# Fitting a nanobody to a tryptophan site on a redoxin

A tryptophan on a β-strand sat in the middle of this site, with leucines and other aromatic residues nearby. The target was a redoxin family protein from Pseudomonadota, possibly a single domain of it, and the binder was a nanobody.

Target sequence: ATVPQALFSLKTPDNRPASVFLKKDKPTLIKFWASWCPLCLSELGQTEKWAQDAKFSSANLITVASPGFLHEKKDGDFQKWYAGLNYPKLPVVTDNGGTIAQSLNISVYPSWALI

Starting nanobody: QVQLQESGGGLVQAGGSLRLSCAASGRSSRLLIMGWFRQAPGKEREFVAAVNRIFGNTYYADSVKGRFTISRDNAKNTVFLQMNSLKPEDTAVYYCAGTNVQPYGFSASTFAYWGKGTQVTVSS

Predicted starting complex, target first:
């Protein structure tokens, strides 16, 4: 419903449109994560590999961070923190306030959803 | 918008096998997890098996491990439950279920879409 439309309005931490990661006729597989989540951080490298793996190309694989939601850093602080990491091919978009996570009733990280 | 249709139920003698199918239609590309629950007379609906349609992970209730196998055919938007070594206690209505969010645990409340069910009866 409205969640796919909301995804296209989001931006990467370096301010590119989310559409750089999204093919319109594919479902989108989302991993929700947070900077304070140790399991999430330990999985970022594997998630990056999966996002580049043609074996999983039946979906757009992206990750969503939610600044200001569930104790995540606010947007500017999240962007600064994320810039210090080295995952150049990991698809990350930011959803200030966690509107998508809330609409899908995400309350624990990491969480996966297909939309 | 998602419709789930089970088939393959029936009557079988103990020790026998059945294969259930569940076809998804509508916006079936939005289902991340598809699986099966069952409900015997007088009991709560219980988890049987599930598969993650993208990554292929499979999950089984302890009571069916080694006897039941879940599989998928993503091109046909179909999941299958191969049930071997059937016992009378496997008698139940089997429901196909699906959800677009990976559940934290596999309970009926974590699945959004349900089929109407198919009866499996295992005679002794």
């Amino acid at each position: 419903a409205t969640v796919p439309q909301a995804l296209f309005s989001l931006k990467t931490p370096d301010n590119r449109p989310a559409s750089v990661f999204l093919k319109k006729d594919k479902p989108t597989l989302i991993k929700f994560w947070a900077s304070w989540c140790p399991l999430c951080l330990s999985e970022l490298g594997q998630t990056e590999k999966w996002a580049q793996d043609a074996k999983f190309s039946s979906a757009n694989l992206i990750t969503v961070a939610s600044p200001g939601f569930l104790h995540e850093k606010k947007d500017g602080d999240f962007q600064k923190w994320y810039a210090g990491l080295n995952y150049p091919k990991l698809p990350v978009v930011t959803d200030n306030g966690g509107t998508i996570a809330q609409s899908l009733n995400i309350s624990v990280y990491p969480s996966w959803a297909l939309i | 918008q998602v419709q789930l249709q089970e088939s393959g139920g029936g009557l079988v003698q103990a020790g026998g096998s059945l294969r259930l199918s569940c076809a998804a239609s509508g916006r079936s590309s939005r289902l991340l997890i598809m699986g099966w629950f069952r409900q015997a007379p007088g009991k709560e609906r219980e988890f049987v098996a599930a598969v993650n349609r993208i990554f292929g992970n499979t999950y089984y209730a302890d009571s069916v491990k080694g006897r039941f196998t879940i599989s998928r055919d993503n091109a046909k938007n179909t999941v299958f439950l191969q049930m071997n070594s059937l016992k009378p206690e496997d008698t139940a209505v089997y429901y196909c279920a699906g959800t677009n969010v990976q559940p934290y645990g596999f309970s009926a409340s974590t699945f959004a879409y349900w089929g109407k069910g198919t009866q499996v009866t295992v005679s002794s």

All structures here were modeled, and the effects on binding are estimates that no experiment has tested. Numbering is sequential along each chain and follows no antibody scheme.

That tryptophan was W112. Initially, the binder's CDR3 paired with its strand through backbone hydrogen bonds, from Q102 to target W112 and from N100 to target L114. Binder L32 in CDR1 and F55 in CDR2 also rested against W112. Each step was made on the current lead, beginning with this design, and compared with it.

## CDR3 and the aromatic patch

As a result of V101W in step 1, much of the predicted affinity was lost. The binder's valine had only grazed target L104, I106, W112 and A113, and the tryptophan variant had no reliable pose. An indole may have been too bulky beside the paired backbones. The starting design stayed in place.

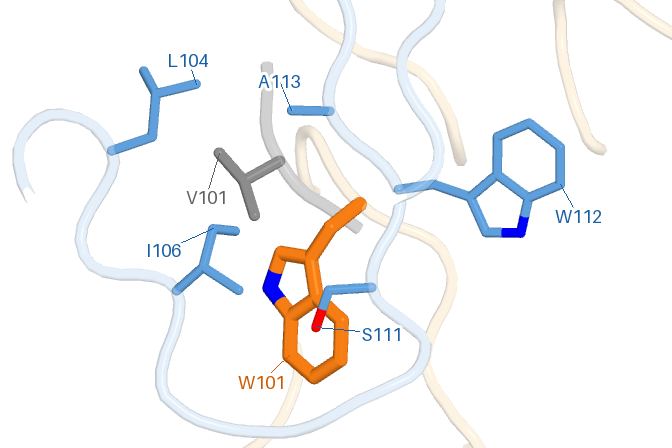
Binder V101W near target L104, I106, W112 and A113, with the old side chain gray, the new one orange and target residues blue. Throughout, dashed lines are the polar contacts of just the one model drawn; the text goes by what most predictions agree on, which may be fewer bonds.

Per the model, F55L with Q102F in step 2 probably enhanced recognition of the target. Binder L55 kept the phenylalanine's contacts with target L29, W50, F56 and W112. F102 retained the backbone bond and packing with W112, now offering a nonpolar ring in place of an amide. Binder N57 also reached target W50, and binder Y104 reached L39. The pair became the current lead, though this step alone could not divide the credit.

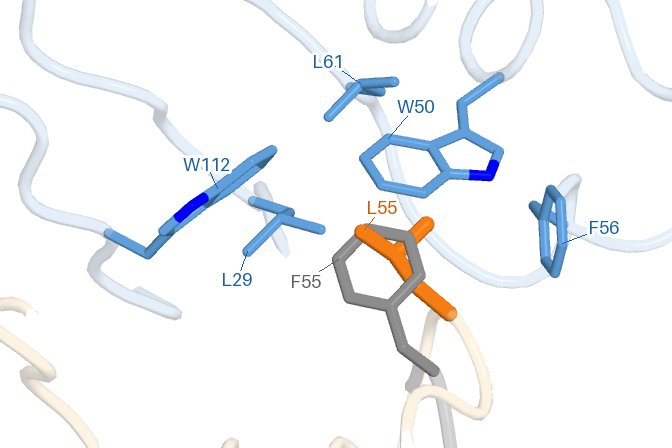
Binder F55L among target L29, W50, F56, L61 and W112.

Here's what Y104R did in step 3: it lowered predicted affinity. In the current lead, the binder's tyrosine lay against target L39, E43, P110 and W112 and hydrogen-bonded to E43 and W112. Arginine touched only target V108 and made no salt bridge to E43. A rigid ring with a polar tip seemed to suit this mixed surface better, so tyrosine was kept.

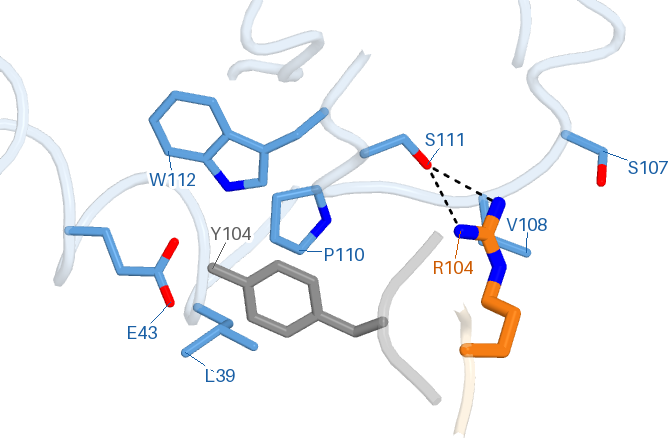
Binder Y104R with target L39, E43, V108, P110 and W112.

Basically, L55F in step 4 pushed predicted binding upward, and it was carried forward. The restored phenylalanine covered target L29, W50, F56 and W112 and extended to L61. Filling this aromatic patch more fully apparently outweighed losses elsewhere: binder L32 left target A113, I54 left L114, and N57 left W50. This also pointed to Q102F as the useful half of step 2.

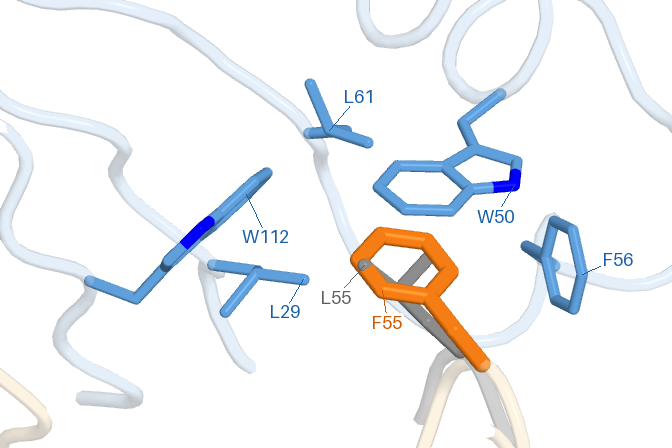
Binder L55F beside target L29, W50, F56, L61 and W112.

## Along the target's strand

With V101I and P103A in step 5, modeled binding came out stronger than for the current lead, and both were adopted. Binder I101 settled against target A113, which valine had merely brushed. A103, like the proline before it, only skimmed target V108, P110 and S111. The extra carbon at 101 may have improved the fit, or removing proline may have relaxed the loop, but the two effects were not separated.

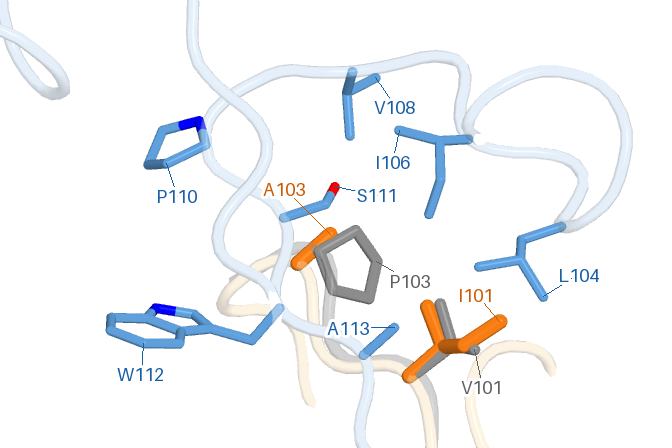
Binder V101I and P103A with target V108, P110, S111 and A113.

As a result of L32N and F102L in step 6, expected affinity fell steeply, and the pair was dropped. Binder L32 had rested on target L29, W112 and L114, while F102 lay against W112. The variant could not be placed with confidence. Putting an amide on a greasy surface and removing a ring beside the tryptophan were both plausible costs.

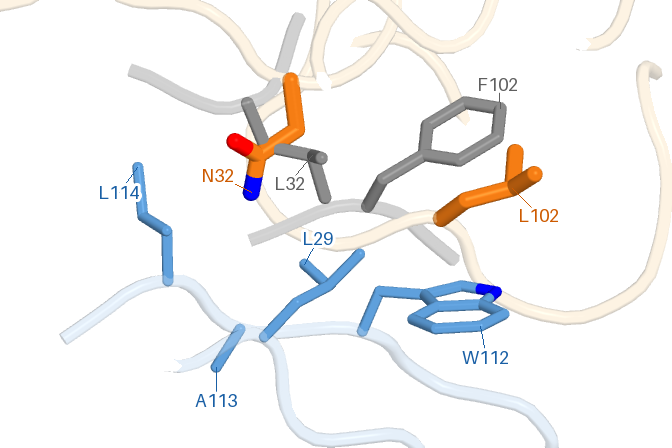
Binder L32N and F102L near target L29, W112, A113 and L114.

## The CDR2 patch and its surroundings

Per the model, F55S with A103Y in step 7 probably impaired recognition severely. Binder S55 kept target F56 but lost L29, W50 and W112. Y103 reached well beyond alanine, lying on target V108 and S111 and hydrogen-bonding to the backbone of N105. The pose shifted, however, and binder N100 lost a hydrogen bond to the target's L114 backbone. The new contacts apparently could not compensate, and neither substitution was kept.

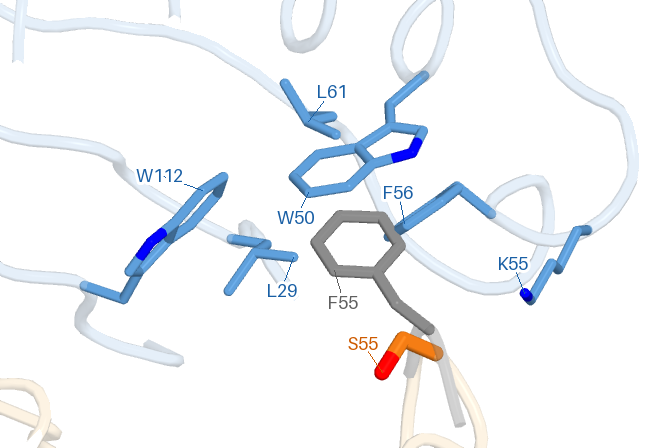
Binder F55S near target L29, W50, F56 and W112.

Here's what F55Y did in step 8: it cut predicted affinity drastically and left no trustworthy pose. The binder's phenylalanine had nestled among target L29, W50, F56 and W112. Tyrosine added just a hydroxyl, which may have lacked room or a hydrogen-bond partner there. Phenylalanine stayed.

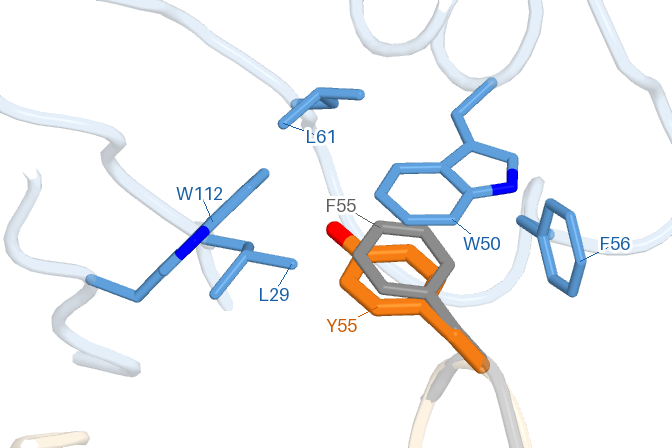
Binder F55Y, laid onto the earlier design's pose, with target L29, W50, F56, L61 and W112.

Basically, L32F plus I101T in step 9 pushed modeled binding far downward, so both were discarded. Binder F32 still contacted target L29, W112 and L114, and T101 still met A113. Elsewhere, binder N100 traded a hydrogen bond to the target's L114 backbone for simple packing, and binder Y104 lost target E43 altogether. A larger residue at 32 or a more polar one at 101 may have disturbed how CDR3 sat.

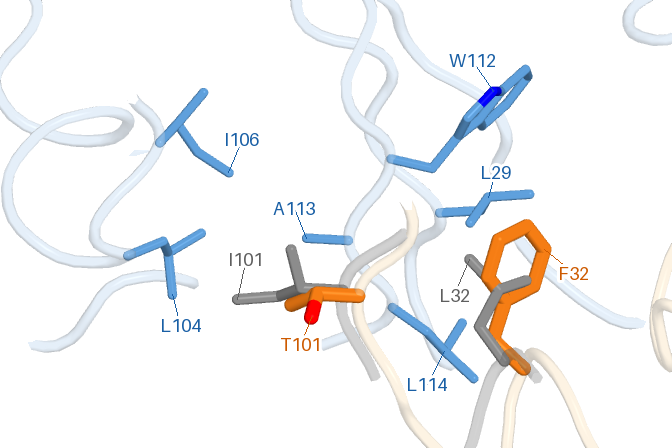
Binder L32F and I101T with target L29, W112, A113 and L114.

## The V108 loop and the edges of the site

With A103I in step 10, predicted binding came out much weaker than for the current lead, which kept its alanine. The isoleucine pressed against target V108, which alanine had hardly reached. Next door, binder Y104 gained target L39 but gave up both its packing and its hydrogen bond with W112. Added bulk seemed to buy a peripheral contact at the expense of a central one.

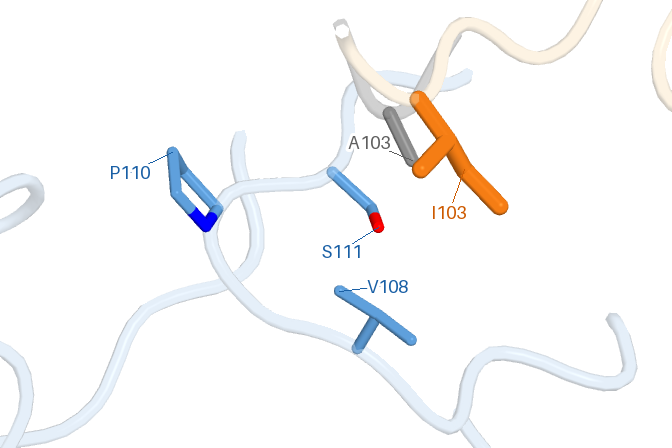
Binder A103I beside target V108, P110 and S111.

As a result of I54T and F55L in step 11, predicted affinity dropped sharply, and the current lead stood. Binder T54 still touched target L29, and L55 still met L29, W50, F56 and W112. Binder R30 picked up target P27, while N100 lost a hydrogen bond to the L114 backbone. Leucine had already trailed phenylalanine in step 4, and threonine may have thinned the nonpolar cover further.

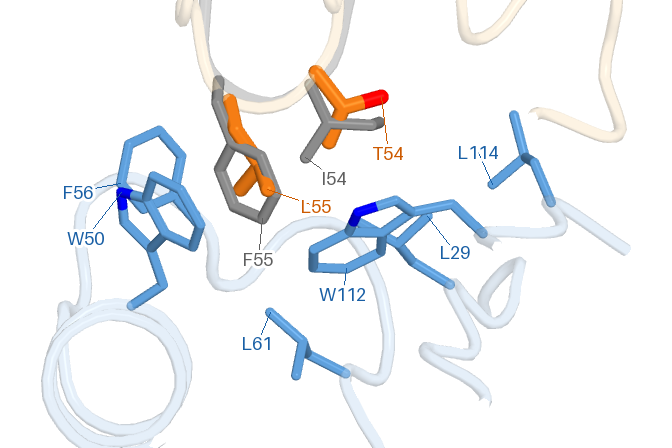
Binder F55L and I54T with target L29, W50, F56 and W112.

Per the model, S29F with A103V in step 12 probably did major harm to recognition, and the pair was set aside. Binder F29 came no closer than a graze of target L114, just like serine. V103 leaned on target V108, and binder Y104 again exchanged its hold on W112 for contact with L39. The resemblance to step 10 suggested that β-branching at 103 was the trouble, although valine was not tested alone.

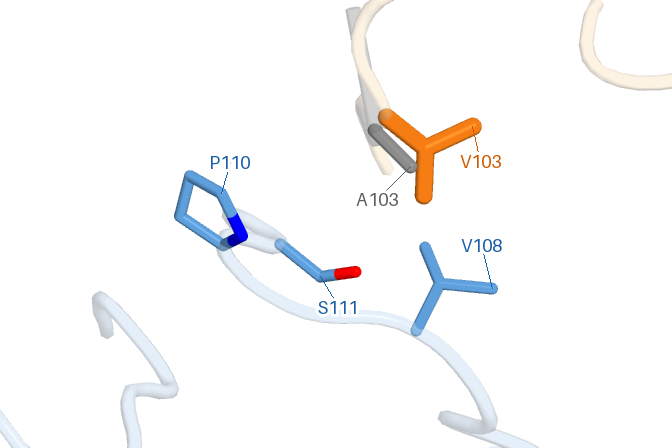
Binder A103V beside target V108, P110 and S111.

## The backbone pairing and its side chains

Here's what R30K and F102S did in step 13: they greatly lowered expected affinity and were not retained. Binder residue 30 stayed marginal, brushing target L114 but no longer I115. S102 preserved the backbone bond to target W112 but lost the packing. Binder Y104 let go of target E43 and swapped packing on P110 for a backbone bond, while gaining L39. Backbone pairing seemed a poor replacement for a ring against W112.

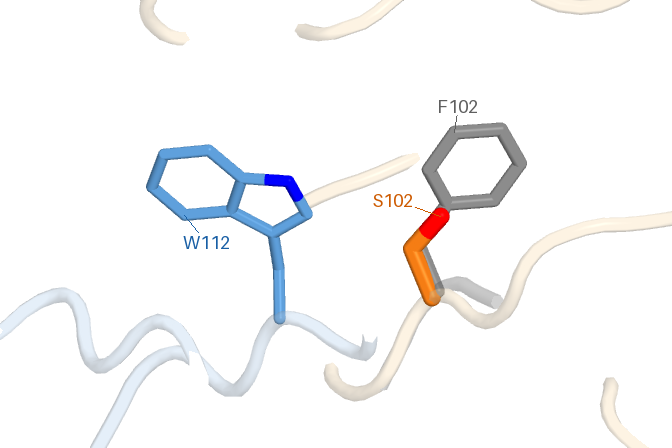
Binder F102S next to target W112.

Basically, N100T with F102G in step 14 pushed predicted binding a long way down, with no dependable pose. Binder N100 had bonded to the backbone of target L114 through both its main chain and its side chain. Shorter threonine may have been unable to copy that, while glycine removed the ring beside target W112 and probably loosened the loop. Both were rejected.

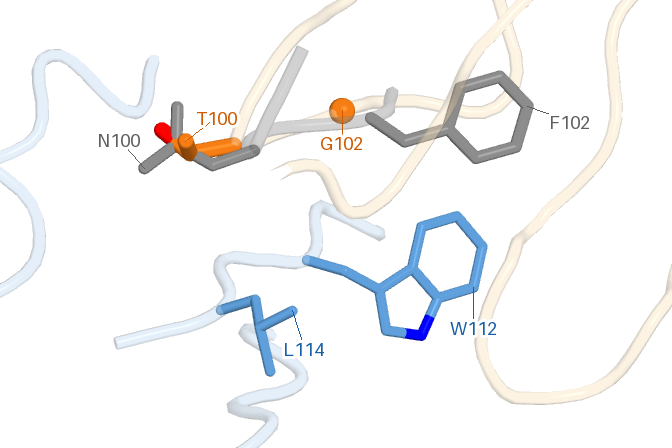
Binder N100T and F102G near target W112 and L114.

With N57V and I101W in step 15, modeled binding came out far weaker than for the current lead, which was left unchanged. Binder V57 made firmer contact with target W50 than asparagine had, while W101 lay on target I106 instead of A113. The contacts alone did not explain so large a loss, but step 1 also argued against tryptophan at 101.

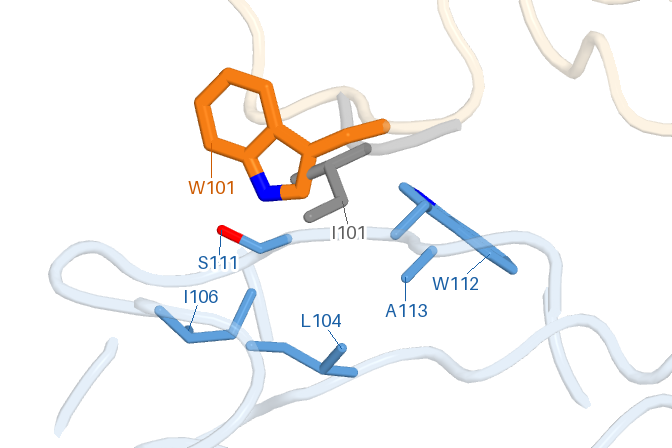
Binder I101W among target L104, I106, W112 and A113.

As a result of R30N and I101V in step 16, a great deal of predicted affinity was lost, and neither was carried forward. Binder N30 only skimmed target L114. V101 gave up isoleucine's snug contact with target A113, and binder N100 again exchanged a hydrogen bond to the L114 backbone for packing. This fitted a preference for isoleucine at 101, though R30N could have contributed.

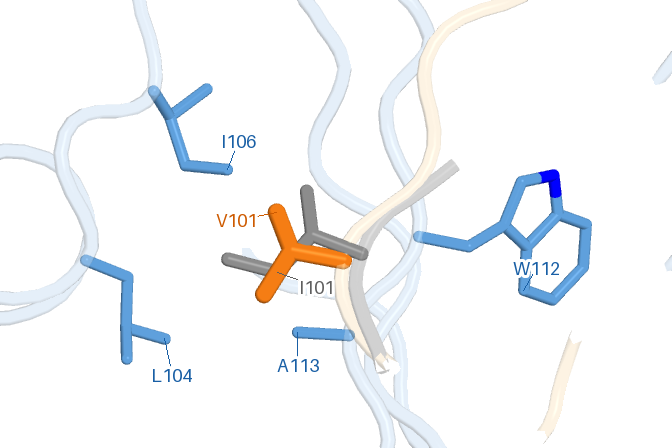
Binder I101V with target L104, I106, W112 and A113.

## The interface as a whole

The best design was the one from step 5, carrying V101I, Q102F and P103A. It had a confidently modeled interface and was predicted to bind far better than the starting nanobody.

Final nanobody: QVQLQESGGGLVQAGGSLRLSCAASGRSSRLLIMGWFRQAPGKEREFVAAVNRIFGNTYYADSVKGRFTISRDNAKNTVFLQMNSLKPEDTAVYYCAGTNIFAYGFSASTFAYWGKGTQVTVSS

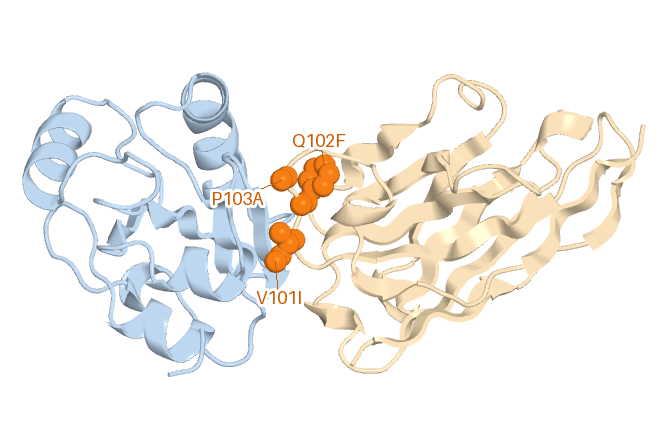
The final complex, with the target pale blue, the binder pale orange and the side chains that differ from the start as orange spheres.

The predictions favored a binder that paired with the target's W112 to L114 strand and surrounded W112 with nonpolar side chains. On the binder, that meant phenylalanine at 102 against W112 and phenylalanine at 55 in the target's L29, W50 and F56 patch. Tyrosine at 104 bridged target E43 and W112, with small alanine beside it at 103. Binder N100 bonded to target L114, I101 met A113, and L32 and I54 covered L29, although these preferences rested on paired substitutions.

The predictions argued most directly against tryptophan at binder position 101, leucine or tyrosine at 55, isoleucine at 103 and arginine at 104. Less directly, they disfavored polar replacements at 32, 54, 55 and 101, and smaller residues at 102. Above all, they favored keeping the hold on target W112 and the strand's backbone over adding contacts at the edge.